The surface this nanobody covers on a Campylobacter peptidase combines helices, where nonpolar side chains lie among glutamates, with neighbouring loops that carry several aromatic rings.

Target sequence: MENIFLCSYFAEVASKINELVKFSGKKVAFIDTAAKFEEVNFYVGEAVEILENFGAKLTRIDLSCTQDLAAQISECDEFFVADDILNTINECDIIYISGGNTFYLLSELRKSHAAQAIKDAVQAGKIYIGESAGAVVAAPDTRYATLMDENSVNVSDFTGLNLVDFFIVPHFGCEPFIEATRETMKKFGNSCDLRPINNAEFISL

Starting nanobody: QLQLVESGGGLVQAGGSMRLSCAASRNIAYDRVGWHRQAPGKQRELVAKIFADFISYADSVKGRFTISRDNTKNTVYLQMNSLKVEDTAVYYCAAQNPFGSQEYWGQGTQVTVSS

All structures and binding effects here are predicted by a model, not measured at the bench. Numbering runs sequentially along each chain and follows no antibody scheme. Each mutant carries a swap in one of the binding loops, CDR1, CDR2 or CDR3, and is compared with the incumbent, the best design so far.

## Mutant 1: G100M

Gly100 in CDR3 only grazes the target's Val40. Does predicted binding go up, go down or stay flat with G100M?

Down, so the starting design remains the incumbent. The mutant cannot be placed reliably on the target, which leaves no contacts to explain the loss.

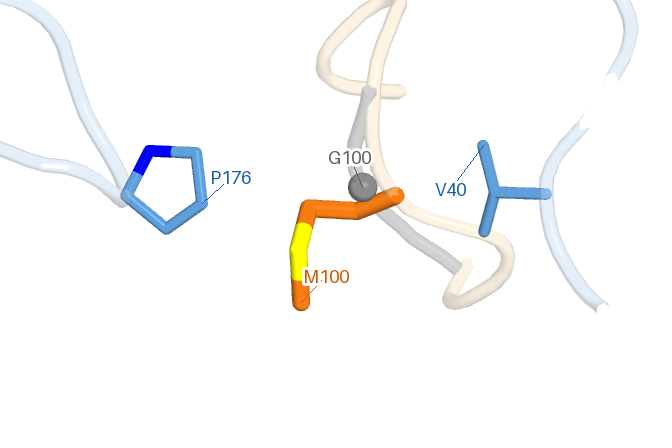
G100M with the old residue in gray, the new side chain in orange, and target Val40 and Pro176 in blue. In every panel, a dashed line is a polar contact in that particular model; the description keeps to bonds found in a majority of the models.

## Mutant 2: A52H

Ala52 in CDR2 rests against target Ala11 and Glu12. How would binding shift if the binder took on A52H?

It is predicted to weaken sharply, and alanine stays. No convincing complex emerges, perhaps because a ring cannot fit where a methyl group meets the helix.

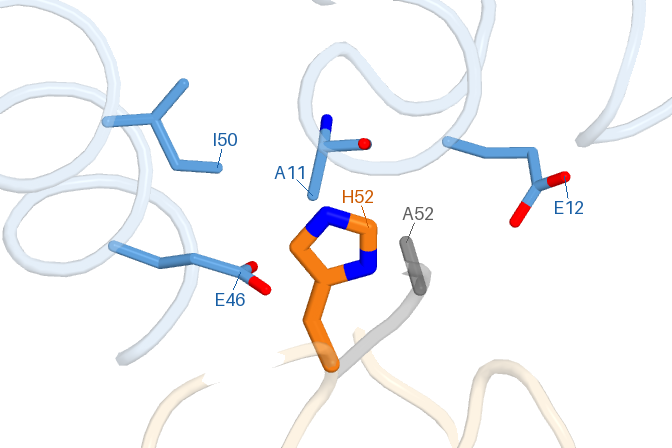
A52H beside target Ala11, Glu12, Glu46 and Ile50.

## Mutant 3: K49F

Lys49 in CDR2 forms a salt bridge with target Glu49. Does K49F make the nanobody bind better?

No, predicted binding is far worse, so lysine remains. The mutant's placement is uncertain, but phenylalanine has no charge to offer the glutamate, a likely cause.

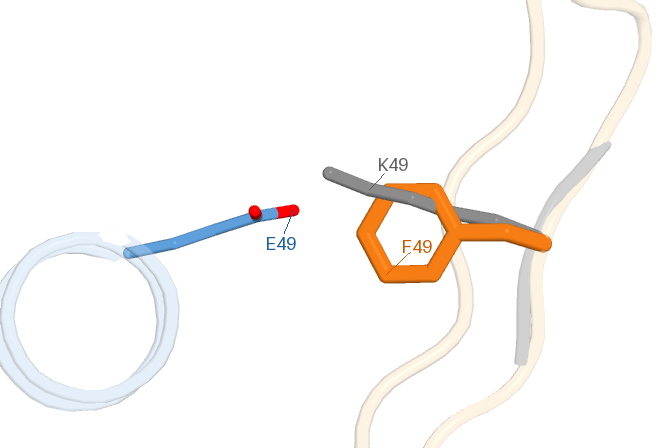
K49F laid onto the incumbent's pose, with target Glu49.

## Mutant 4: N97Y

Asn97 in CDR3 hydrogen-bonds to the backbone of target Glu175. If N97Y were made, would binding suffer?

No, it is predicted to improve, and this mutant becomes the incumbent. Tyr97 lies against Glu175. Elsewhere, binder Phe99 gains contact with target Glu131 and Ser132, while binder Tyr30 loses target Asn199 and Ala200. The ring's broad surface may more than repay the lost hydrogen bond, though those other shifts could contribute.

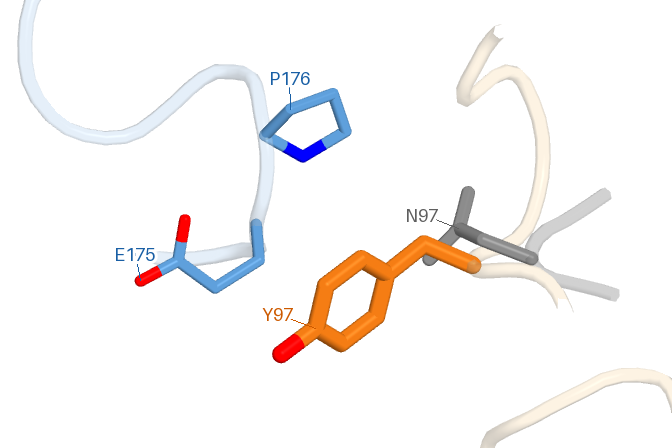
N97Y with target Glu175 and Pro176.

## Mutant 5: Y30H

In the incumbent, Tyr30 of CDR1 merely brushes target Glu12. Does Y30H improve recognition of the target?

Yes, modelled recognition improves, and the swap is carried forward alongside N97Y. His30 hydrogen-bonds to Glu12, suggesting that the shorter ring puts a donor where the carboxylate can use it.

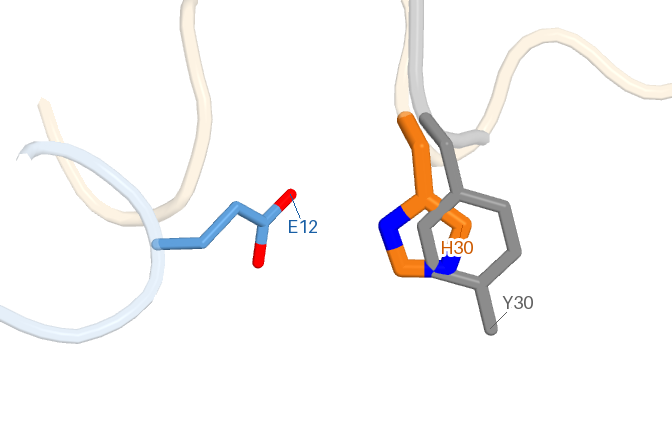
Y30H next to target Glu12.

## Mutant 6: F51V

Phe51 in CDR2 sits against target Ala11, Glu46 and Ile50. How does F51V alter the interaction?

It leaves the computed interaction about the same, and the incumbent stands. Val51 meets target Tyr9 and Glu46. Binder Lys49 loses its salt bridge, and binder Ala52 and Phe54 lose contact with target Ala11. The contacts do not explain why these losses cost so little.

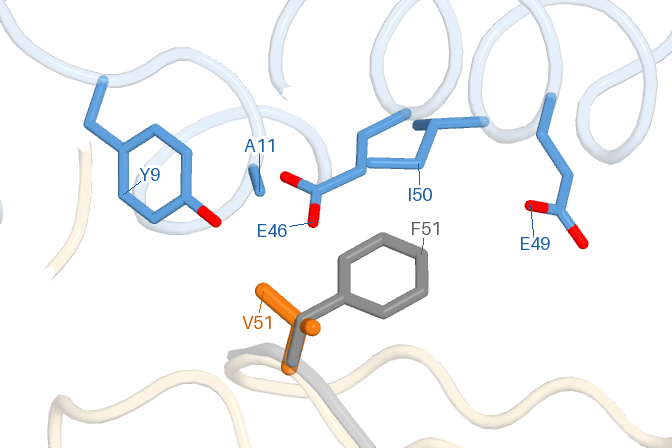
F51V among target Tyr9, Ala11, Glu46, Glu49 and Ile50.

## Mutant 7: F99I

Phe99 in CDR3 nestles among target Tyr9, Tyr43, Glu131, Ser132, His171 and Phe177. Up, down or flat: where does F99I take predicted binding?

Far down, and the swap is dropped. The model finds no dependable binding arrangement. A smaller, branched side chain probably cannot fill this aromatic pocket as a flat ring does.

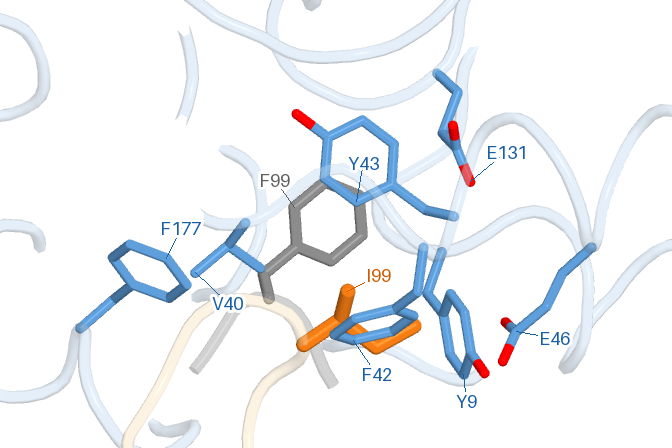
F99I laid onto the incumbent's pose, with target residues including Tyr9, Tyr43, Glu131 and Phe177.

## Mutant 8: F99T

The incumbent still has Phe99 in that ring-lined pocket. How would binding shift with F99T?

It is expected to weaken greatly, so Phe99 stays. Again the complex is uncertain. Threonine would presumably leave empty space while bringing a hydroxyl into largely nonpolar surroundings.

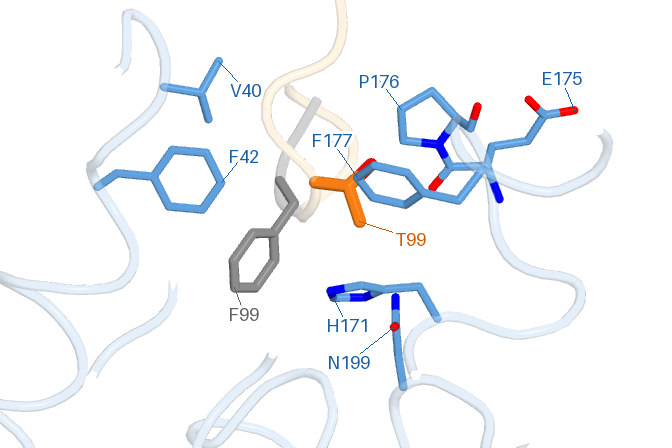
F99T laid onto the incumbent's pose, with target residues including Phe42, His171 and Phe177.

## Mutant 9: S101Y

Ser101 in CDR3 makes only glancing contact with target Val40. Does S101Y make for a better binder?

No, predicted binding stays about the same, and serine is kept. Tyr101 leans on target Glu39 and Val40, but this added contact may be too exposed to matter.

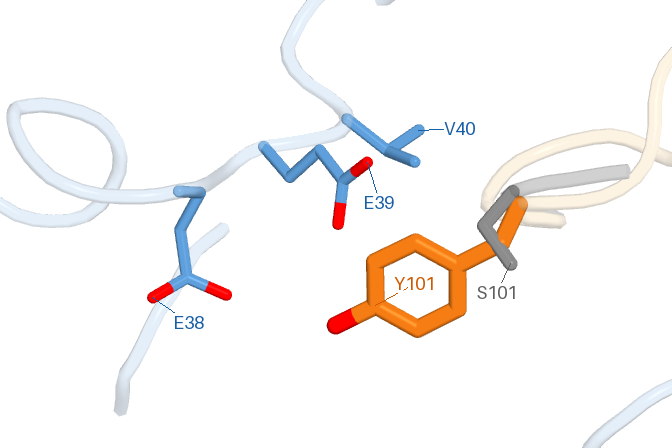
S101Y beside target Glu38, Glu39 and Val40.

## Mutant 10: G100M

With His30 and Tyr97 in the binder, Gly100 of CDR3 lightly touches target Val40, Phe42 and Pro176. If G100M were made now, would binding suffer?

No, predicted binding improves, giving a new incumbent. Met100 settles against target Glu175 and Pro176. Target Phe42 gains contact with binder Pro98 and Phe99 and loses binder Gln96, while Phe99 leaves target Glu131 and Ser132.

The same swap ranks worse on the starting design, so its value depends on N97Y, Y30H or both. Nearby Tyr97 plausibly positions the loop so that methionine can reach the proline's nonpolar ring.

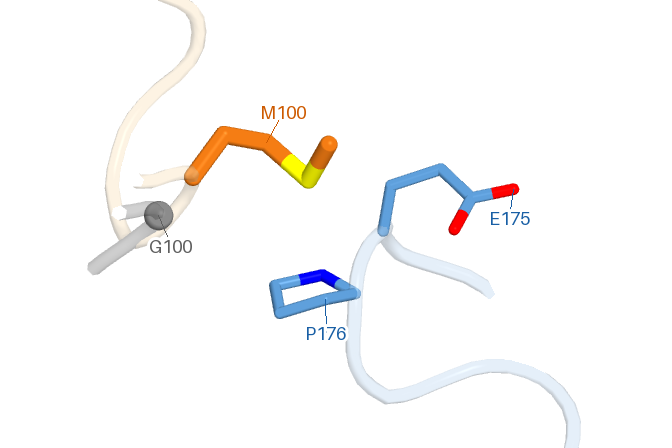
G100M with target Glu175 and Pro176.

## Mutant 11: R32N

Arg32 in CDR1 lies along target Phe42 and Glu46, forming a salt bridge with the latter. Does R32N confer better recognition?

No, computed recognition worsens, and arginine stays. Asn32 hydrogen-bonds to Glu46, but a short, neutral amide apparently cannot replace both the charge pairing and the contact with Phe42.

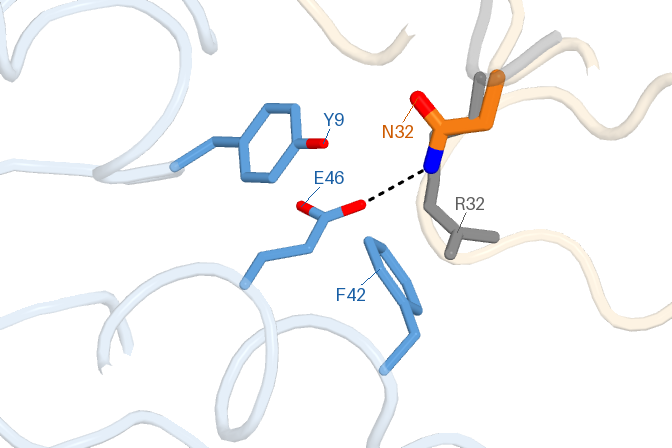
R32N with target Tyr9, Phe42 and Glu46.

## Mutant 12: F99L

Phe99 in CDR3 now touches target Tyr9, Phe42, Tyr43, His171 and Phe177. What does F99L do to the interaction?

The predicted interaction is diminished, so the incumbent holds. Leu99 keeps those partners except Tyr9. Binder Phe54 also loses target Ala11, and binder Pro98 loses target Phe42. Leucine, branching farther from the backbone, may mimic phenylalanine better than isoleucine or threonine can, although those swaps are made on a different incumbent.

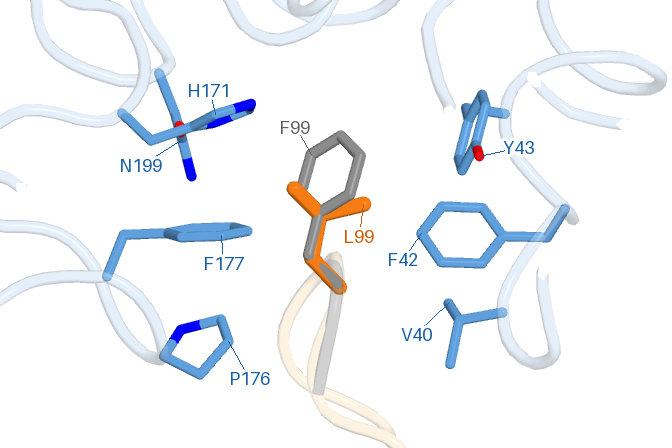
F99L among target residues including Phe42, Tyr43, His171 and Phe177.

## Mutant 13: Y97D

Tyr97 in CDR3 rests on target Glu175. Is modelled binding up, down or flat after Y97D?

Steeply down, and tyrosine is retained. No trustworthy complex results. Aspartate gives up the ring's surface and probably sets one negative charge against another.

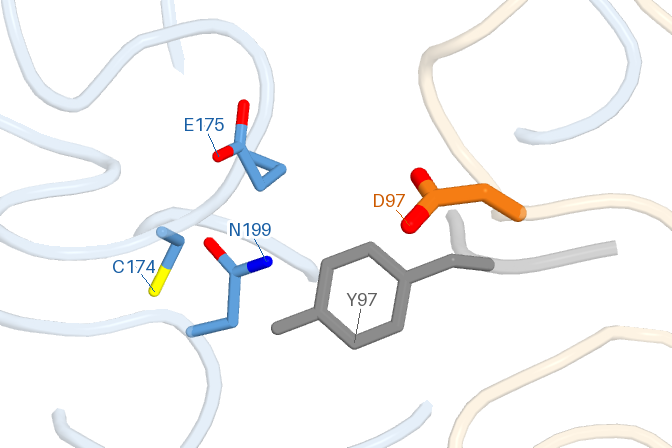
Y97D with target Cys174, Glu175 and Asn199.

## Mutant 14: K49N

Lys49 in CDR2 still pairs with target Glu49. Which way would binding move with K49N?

It is predicted to fall heavily, so lysine stays. The model cannot settle on a placement, and asparagine likely lacks the necessary reach and charge. Yet F51V loses the same salt bridge at little cost, so lysine may contribute more than that pairing, perhaps by offsetting the surface's negative charge.

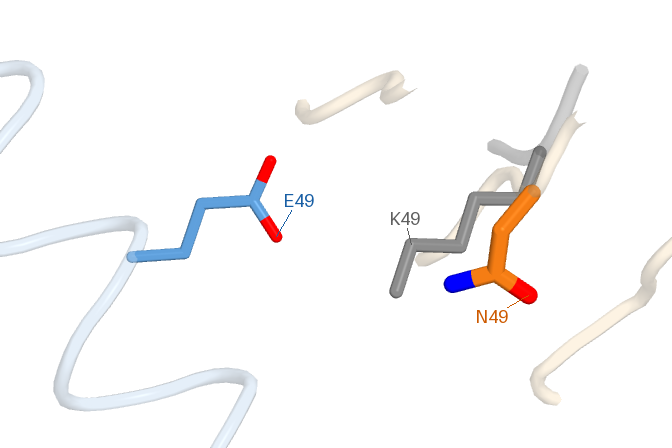
K49N with target Glu49.

## Mutant 15: F54Y

The binder's Phe54, in CDR2, fits against Ala11, Ala14, Ile50 and Phe54 of the target. Does F54Y tighten binding?

No, computed binding is much worse, and the swap is rejected. Tyr54 hydrogen-bonds to target Glu49 and keeps Ile50, but loses the rest of the patch. The hydroxyl is probably costly to bury there and draws the ring toward a polar partner.

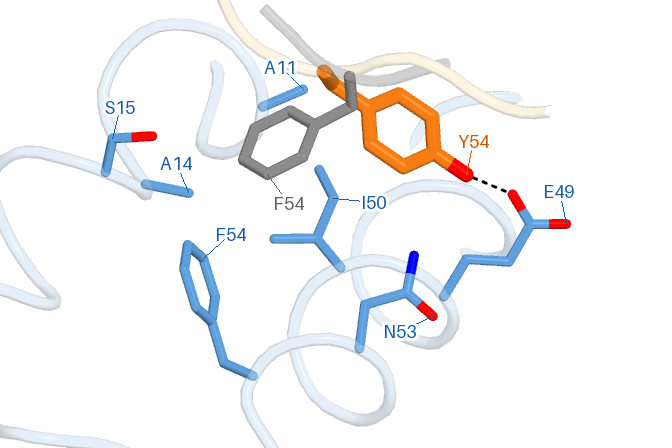
F54Y with target residues including Ala11, Ala14, Glu49, Ile50 and Phe54.

## Mutant 16: D53Y

Asp53 in CDR2 hydrogen-bonds to target Ser15. Would binding suffer under D53Y?

Yes, it is predicted to suffer, and aspartate remains. Tyr53 only skims target Glu12, so the swap seems to surrender a hydrogen bond for almost no packing.

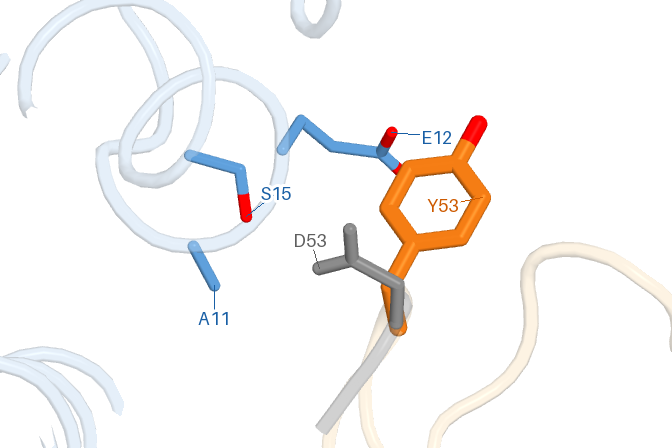
D53Y near target Ala11, Glu12 and Ser15.

## What the target asks of a binder

The best design overall carries Y30H, N97Y and G100M. It ranks far above the start in predicted binding, and its interface is modelled with confidence.

Final nanobody: QLQLVESGGGLVQAGGSMRLSCAASRNIAHDRVGWHRQAPGKQRELVAKIFADFISYADSVKGRFTISRDNTKNTVYLQMNSLKVEDTAVYYCAAQYPFMSQEYWGQGTQVTVSS

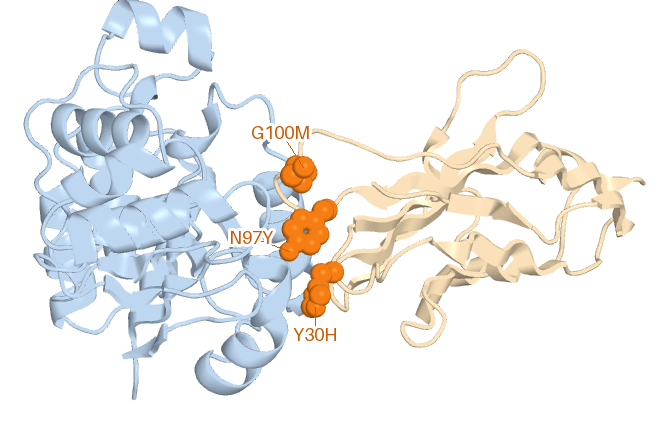
The whole final complex, with the target pale blue, the binder pale orange and the side chains changed from the start as orange spheres.

The predictions favor phenylalanine at two binder anchors: position 99 in the target's aromatic pocket and position 54 on its nonpolar helical patch. Around them they favor matched polar partners, with binder His30, Arg32 and Lys49 facing target Glu12, Glu46 and Glu49, and binder Asp53 facing target Ser15. Against the target loop bearing Glu175 and Pro176, they prefer tyrosine at binder position 97 and, once His30 and Tyr97 are present, methionine at 100.

Binder position 52 appears to need a small side chain, while 51 tolerates valine and 101 tolerates tyrosine without gain. The predictions argue against removing the positive charge at 32 or 49, placing an acid at 97, putting tyrosine at 53, shrinking the ring at 99 to a nonaromatic side chain, or adding even a hydroxyl to the ring at 54.